The target is a glutaredoxin domain-containing protein from Gammaproteobacteria.

Target sequence: MPLKALALLLFSLVIADYFHLLEPRLTPNNKSVILYSTSWCRYCEQARDFFTRQNIHFIEKDIERDPIARQEYEQYHGQGVPLIVINDTLMQGFQARRFQQLYEK

Starting nanobody, numbered sequentially along the chain: QVQLQESGGGLVQAGGSLRLSCAGSGRPLSGYSIAWFRQAPGKEREFVSSIFVDTGKTVYRDSVKGRFTIARDNAANAVYLQMNSLKPEDTAVYYCAAYDYVTREDYWGQGTQVTVSS

This is the structural model for those sequences.
């Protein structure tokens, strides 16, 4: 592969990644999605951004401000943030591929 | 500014049942999580159960799973706690609570006494 073609390919992949152009589109469904979060949580920001881009309806609950959310989180035995609940299935942390697998099951 | 009023408490024998009601006024309960908490004398207030009114998603304290059921009635703007197989350890004042995600404030009812005799 010539050097200019490789550079254009790499640049195109950087642009596509920046605009999320290669991200698969999830199939819409009626599953409940709850995001347990805190104010200073980078992976919670990644989850919010993903849900917004995918047009996934979700409820966000701040476990530091919401005493009901804090108790729900404790009953789920949360191990850090984000904790994501998809109907009755728990996901510790956020990874887009793992979320897709659970959301589309 | 939602207002919550509990009812349905009382005295019951062990093994009996009670149904608590949490009636909302001033605003619809849609968009809220509604939870039941309880506090026995000399103990800290503890979570019992919650429901997210919009979806009906529920959470239970482990010690009440299978005995208590939380449910919504959107037409009545209310949430109920059906308590079956009651034990003396369930004796407490039961409080209904809501959290407002816009104002970031919690709202509490005044409580209803549940007494389970052995």

None of these binders was made or assayed, so all structures and binding effects are computed predictions.

## Step 1: Positions 59 and 99

With phenylalanine in place of the binder's Val59 and isoleucine in place of Tyr99, predicted binding came out far weaker than for the starting design, which remained the running best. Val59, in CDR2, had rested against target Glu72, Gln75 and Tyr76, and Tyr99, in CDR3, against target Arg65, Asp66 and Pro67. The variant could not be placed reliably, and either substitution could have been responsible.

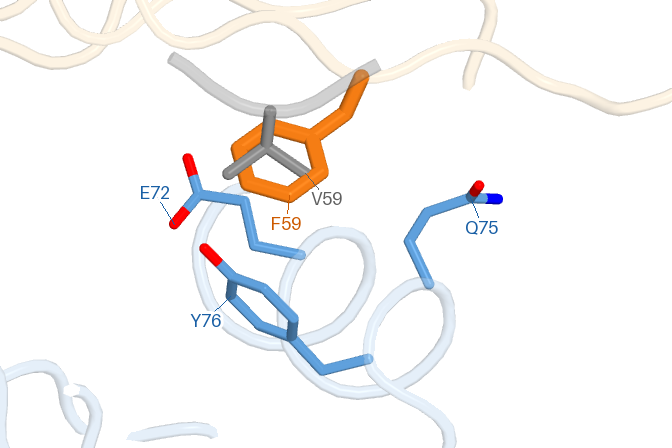
Phenylalanine (orange) in place of binder Val59 (gray), with target Glu72, Gln75 and Tyr76 (blue). These views use one predicted model apiece and draw its polar contacts as dashes; the description keeps to bonds found in a majority of the models.

## Step 2: Positions 33, 59 and 99

Under substitution of tyrosine for Ser33, asparagine for Val59 and tryptophan for Tyr99, the binder's computed affinity moved sharply downward. Ser33, in CDR1, had hydrogen-bonded to target Lys61. Larger rings at 33 and 99 may have crowded the interface, but no dependable complex emerged to show it.

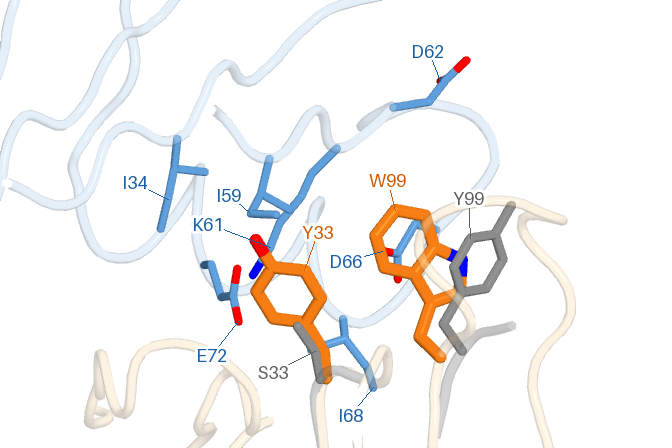
Tryptophan in place of Tyr99 and tyrosine in place of Ser33, overlaid on the earlier pose, with target Lys61, Asp66 and Ile68.

## Step 3: Positions 50, 55 and 98

The variant with arginine in place of Ser50, tyrosine in place of Thr55 and leucine in place of Ala98 was predicted to be a much weaker binder than the running best. Ser50, in CDR2, had hydrogen-bonded to target Glu72, whereas Thr55 had no steady partner and Ala98 only grazed target Ile68. Arginine might have paired with the glutamate but perhaps lacked room; the binding mode was unresolved.

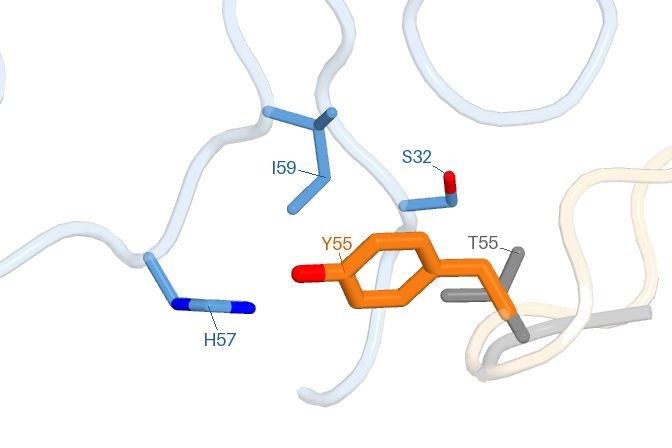
Tyrosine in place of Thr55, overlaid on the earlier pose, with target Ser32, His57 and Ile59.

## Step 4: Positions 50, 58 and 99

If alanine stood in place of Ser50 and phenylalanine in place of both Thr58 and Tyr99, binding was expected to be far poorer. Alanine lacks the hydroxyl that had bonded to target Glu72, a plausible cost. However, position 99 also lost a hydroxyl, position 58 gained bulk near target Tyr76, and there was no reliable structure to interpret.

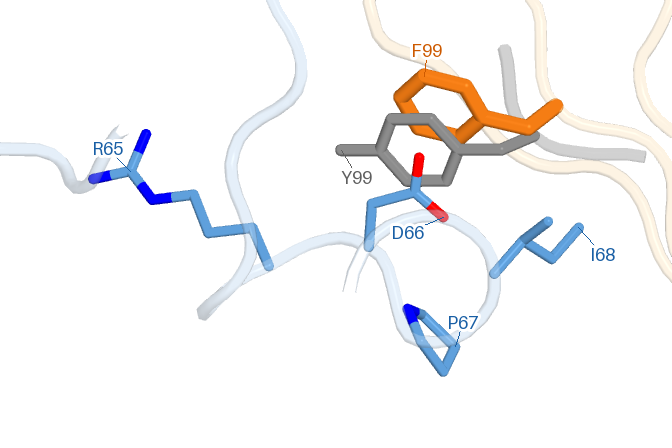
Phenylalanine in place of Tyr99, with target Arg65, Asp66, Pro67 and Ile68.

## Step 5: Positions 57 and 102

For arginine in place of Lys57 and threonine in place of Val102, the direction of predicted binding was upward, and this became the running best. Arg57, in CDR2, kept the lysine's salt bridge to target Asp88, while position 102, in CDR3, had no steady partner before or after. The contacts did not explain the gain.

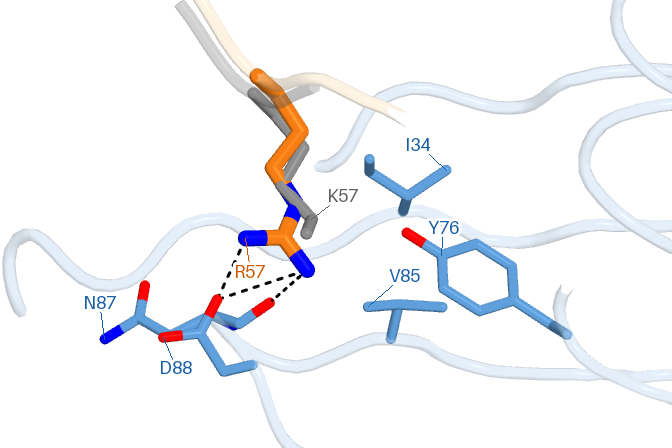
Arginine in place of Lys57, with target Ile34, Asn87 and Asp88.

## Step 6: Positions 57, 58 and 59

With histidine in place of Arg57, valine in place of Thr58 and arginine in place of Val59, modelled binding came out far weaker than for the running best. The complex was too uncertain to read. Histidine, being shorter and mostly neutral, probably could not sustain the salt bridge to target Asp88.

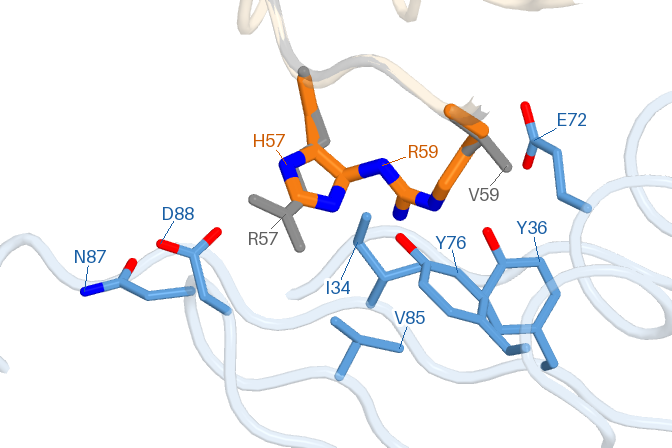
Arginine in place of Val59 and histidine in place of Arg57, overlaid on the earlier pose, with target Glu72, Tyr76 and Asp88.

## Step 7: Positions 50, 99 and 104

Under substitution of tyrosine for Ser50, arginine for Tyr99 and aspartate for Arg104, predicted affinity fell steeply. The binder's Arg104 had sat close to target Arg65, so an acid there should have eased repulsion. Yet the variant also put a positive charge at 99, beside that same target arginine, and a ring at 50. No trustworthy arrangement emerged.

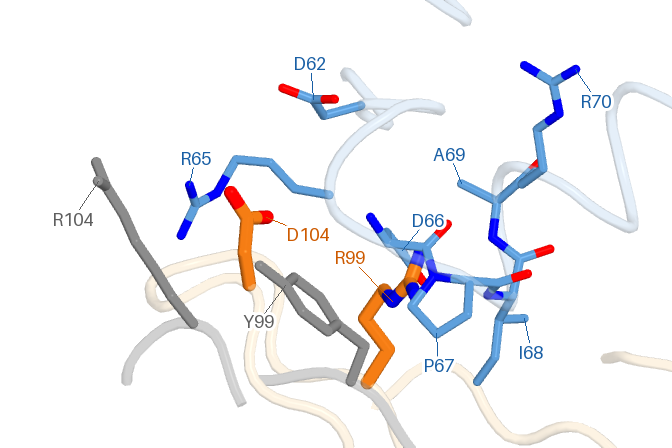
Arginine in place of Tyr99 and aspartate in place of Arg104, overlaid on the earlier pose, with target Arg65, Asp66 and Pro67.

## Step 8: Positions 58, 99 and 101

The variant with phenylalanine in place of Thr58, glutamate in place of Tyr99 and tryptophan in place of Tyr101 was computed to be a far weaker binder than the running best. Tyr101 had hydrogen-bonded to target Asp66 and the backbone of Asp62. The nanobody now sat differently, with Glu99 against target Trp40 and neither new ring steadily engaged, suggesting that CDR3 had lost its hold on the original site.

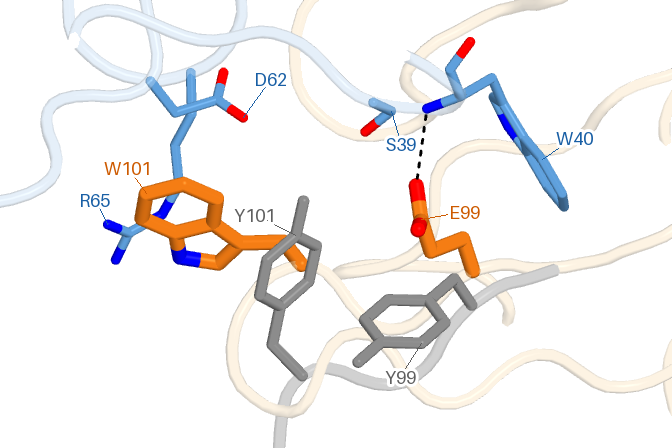
Tryptophan in place of Tyr101 and glutamate in place of Tyr99, with the old binder overlaid on the new pose near target Ser39 and Trp40.

## Step 9: Positions 34, 53 and 106

If the binder carried methionine in place of Ile34, isoleucine in place of Val53 and phenylalanine in place of Asp106, binding was expected to be far better, and all three were carried forward. Asp106, in CDR3, had only brushed target Pro67, whereas Phe106 lay against Pro67 and Ile68. Covering that nonpolar patch was the likeliest source of the gain, though it was not isolated. Met34 just reached target Ile68, and Ile53 made no steady contact.

Elsewhere, binder Ser33 traded its hydrogen bond to target Lys61 for contact with Ile68. Binder Tyr99 lost target Pro67, and Tyr101 lost its bond to the target's Asp62 backbone.

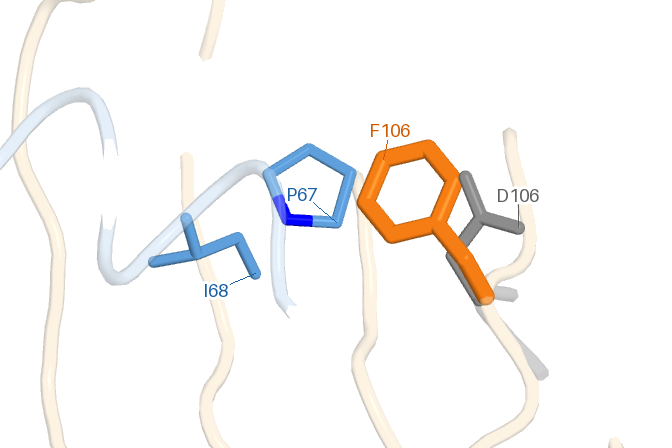
Phenylalanine in place of Asp106, with target Pro67 and Ile68.

## Step 10: Positions 50 and 99

For tyrosine in place of Ser50 and serine in place of Tyr99, the predicted direction of binding was steeply downward. The swap put a large ring where a small hydroxyl had met target Glu72 and removed the ring lying along target Arg65 and Asp66. Crowding at one site and a gap at the other seemed plausible, though the placement was uncertain.

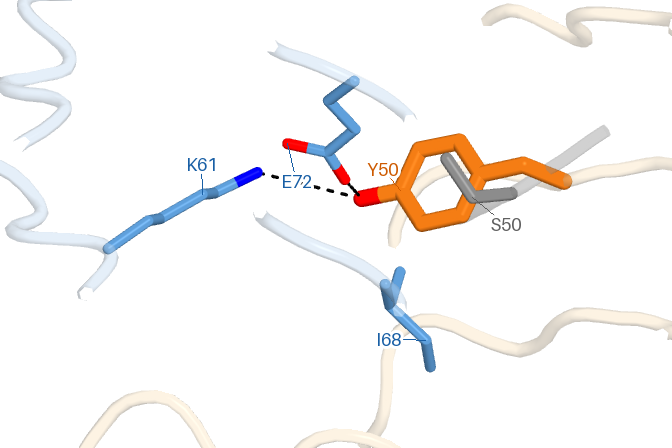
Tyrosine in place of Ser50, with target Lys61, Ile68 and Glu72.

## Step 11: Positions 57 and 59

With serine in place of Arg57 and arginine in place of Val59, computed binding came out much weaker than for the running best. Arg57 had leaned on target Ile34, hydrogen-bonded to the Asn87 backbone and paired with Asp88; serine kept only a glancing contact with that isoleucine. Arg59 still met target Glu72 and Tyr76 and gained a hydrogen bond to the latter, but lost Gln75. The new bond apparently could not repay these losses.

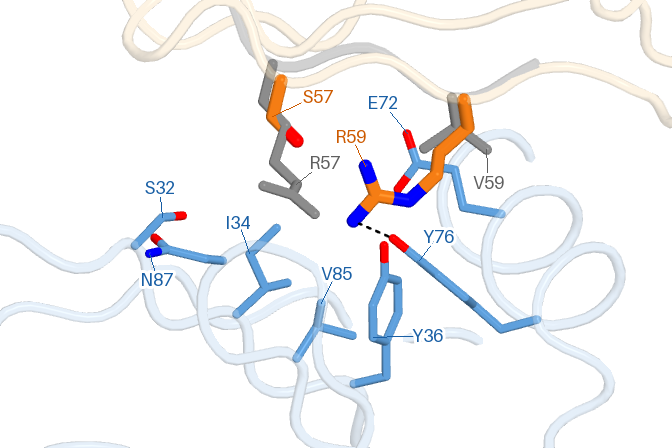
Arginine in place of Val59 and serine in place of Arg57, with target Ile34, Glu72, Tyr76 and Asn87.

## Step 12: Positions 35, 55 and 106

Under substitution of tyrosine for Ala35, asparagine for Thr55 and tyrosine for Phe106, modelled affinity dropped sharply. Ala35, in CDR1, had sat directly against target Ile68, probably leaving little room for a ring. The added hydroxyl at 106 may also have suited the nonpolar patch poorly, but no credible complex was available to check either idea.

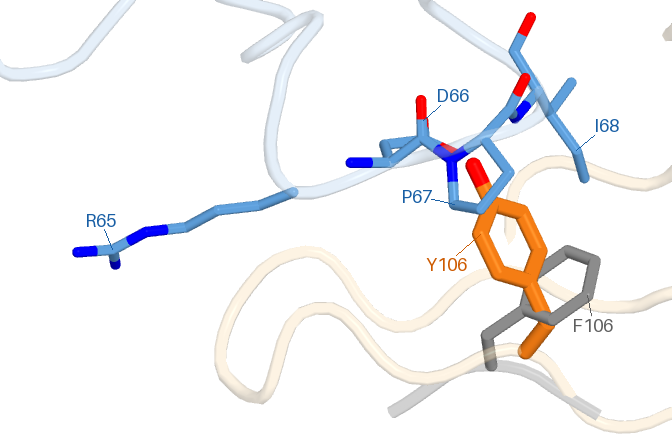
Tyrosine in place of Phe106, overlaid on the earlier pose, with target Pro67 and Ile68.

## Step 13: Positions 57, 101 and 104

The variant with lysine in place of Arg57, leucine in place of Tyr101 and glutamate in place of Arg104 was predicted to be a stronger binder than the running best, and replaced it. Glu104 turned a like-charge encounter with target Arg65 into a salt bridge, an appealing explanation, although the substitutions came together.

Lys57 held the target's Asn87 backbone and Asp88 but lost its Ile34. Leu101 stayed against target Lys61 while giving up Asp66, and binder Tyr99 regained target Pro67.

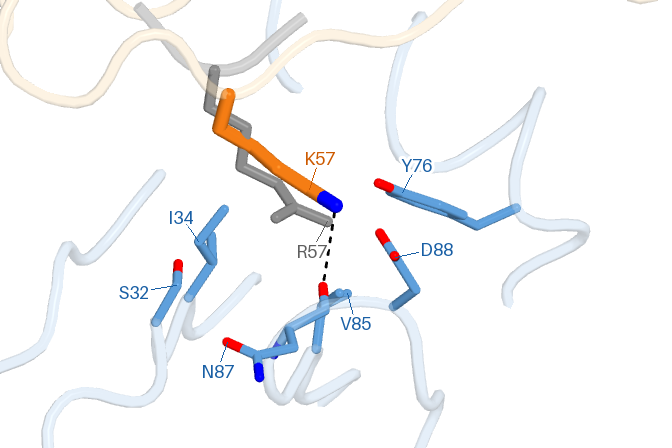
Lysine in place of Arg57, with target Ile34, Asn87 and Asp88.

## Step 14: Positions 35, 98 and 99

If phenylalanine stood in place of Ala35, leucine in place of Ala98 and glutamate in place of Tyr99, binding was expected to be much poorer. Both alanines had bordered target Ile68, so enlarging them may have blocked its approach, while glutamate would have brought a like charge near target Asp66. The variant found no convincing position.

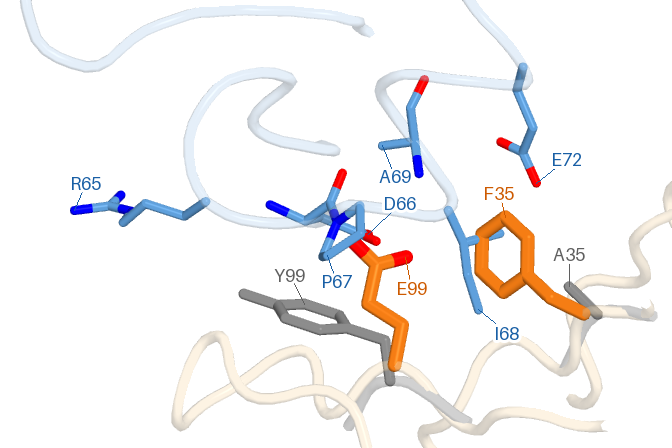
Glutamate in place of Tyr99 and phenylalanine in place of Ala35, overlaid on the earlier pose, with target Asp66, Pro67 and Ile68.

## Step 15: Positions 57, 99 and 104

For glycine in place of Lys57, lysine in place of Tyr99 and arginine in place of Glu104, computed binding pointed strongly downward. The salt bridges to target Asp88 and Arg65 disappeared, and the nanobody shifted. Lys99 now met target Trp40 and the Ser39 backbone, seemingly a poor exchange, while Gly57 skimmed target Glu64 and Arg104 had no steady partner.

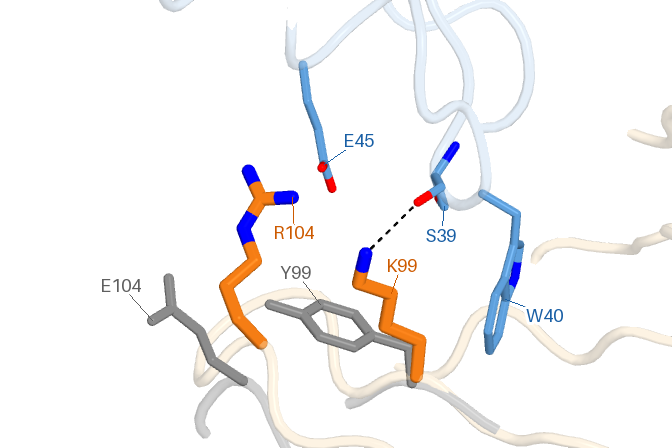
Lysine in place of Tyr99 and arginine in place of Glu104, with the old binder overlaid on the new pose near target Ser39, Trp40 and Glu45.

## Step 16: Positions 35, 59 and 99

With valine in place of Ala35, phenylalanine in place of Val59 and proline in place of Tyr99, predicted binding came out far weaker than for the running best. Positions 35 and 59 already touched the target and may not have accommodated more bulk. Proline removed the aromatic ring and could have distorted CDR3, but the geometry remained unsettled.

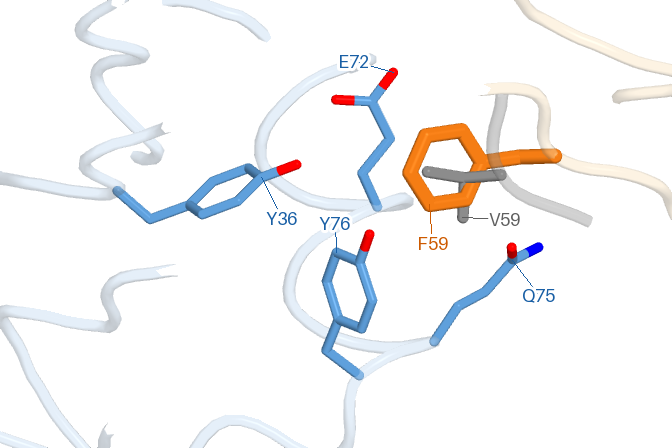
Phenylalanine in place of Val59, with target Tyr36, Glu72, Gln75 and Tyr76.

## Step 17: Positions 33, 57 and 97

Under substitution of arginine for both Ser33 and Lys57 and leucine for Ala97, computed affinity moved far downward. No reliable complex resulted. Since arginine had been acceptable at 57 earlier, suspicion fell on positions 33 and 97, where small side chains had bordered target Ile68.

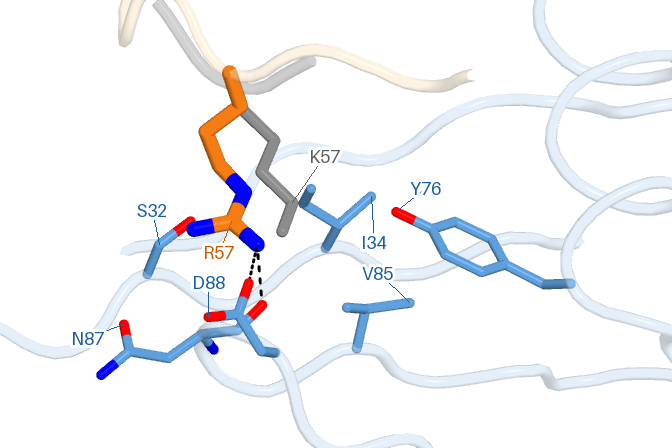
Arginine in place of Lys57, with target Ile34, Asn87 and Asp88.

## Step 18: Positions 54, 104 and 106

The variant with glycine in place of Asp54, arginine in place of Glu104 and lysine in place of Phe106 was modelled as a much weaker binder than the running best. Losing the salt bridge to target Arg65 and the ring over Pro67 and Ile68 probably dislodged it. In its new orientation, Arg104 paired with target Glu60 but pressed against the like-charged Arg48, and Lys106 met target Trp40 and Glu45. Position 54 had no steady contact either way.

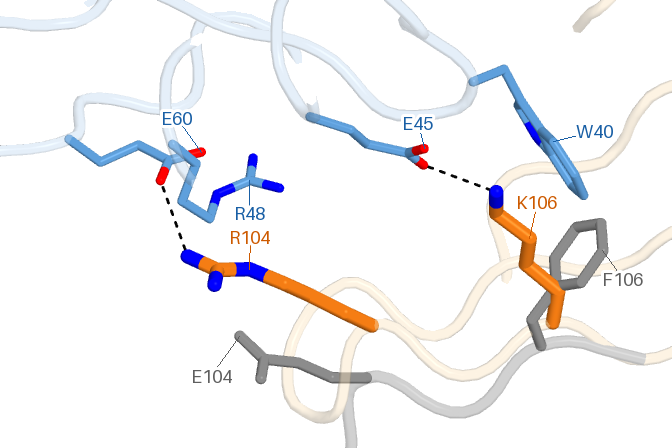
Lysine in place of Phe106 and arginine in place of Glu104, with the old binder overlaid on the new pose near target Trp40, Glu45, Arg48 and Glu60.

## What the predictions favored

The best design overall came from step 13 and was predicted to bind far better than the start, from which it differed by Met34, Ile53, Leu101, Thr102, Glu104 and Phe106.

Final sequence: QVQLQESGGGLVQAGGSLRLSCAGSGRPLSGYSMAWFRQAPGKEREFVSSIFIDTGKTVYRDSVKGRFTIARDNAANAVYLQMNSLKPEDTAVYYCAAYDLTTEEFYWGQGTQVTVSS

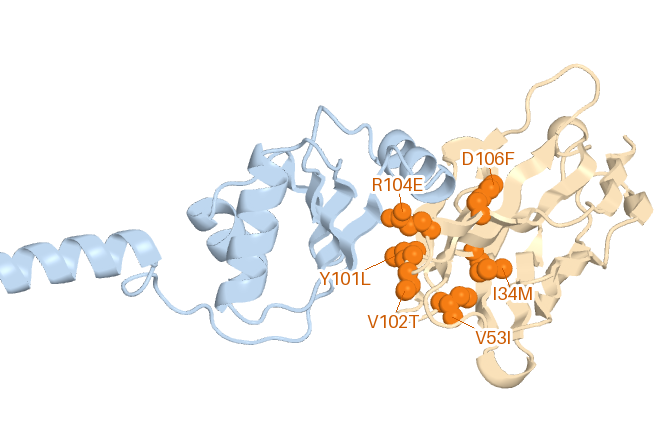
The final complex, with the target pale blue, the binder pale orange and side chains that differ from the start as orange spheres.

Substitutions always came in groups, so the preferences at single positions are inferences. In CDR3, the predictions favored an acid at 104 facing target Arg65, a nonpolar ring at 106 over target Pro67 and Ile68, and tyrosine at 99 along target Arg65 to Pro67. Either leucine or tyrosine served at 101, beside target Lys61.

In CDR2, they favored lysine or arginine at 57 for target Asp88, a small hydroxyl at 50 for target Glu72, and compact valine at 59 against target Glu72, Gln75 and Tyr76. Binder Phe52 covered target Ile59, and framework Phe37 and Phe47 met the target helix around Gln71, but none of these was varied.

The predictions argued against enlarging binder residues 33, 35, 97 and 98 around target Ile68, removing the positive charge at 57, or returning one to 104. Every variant that replaced the binder's Ser50, Val59 or Tyr99 was also predicted to bind far worse.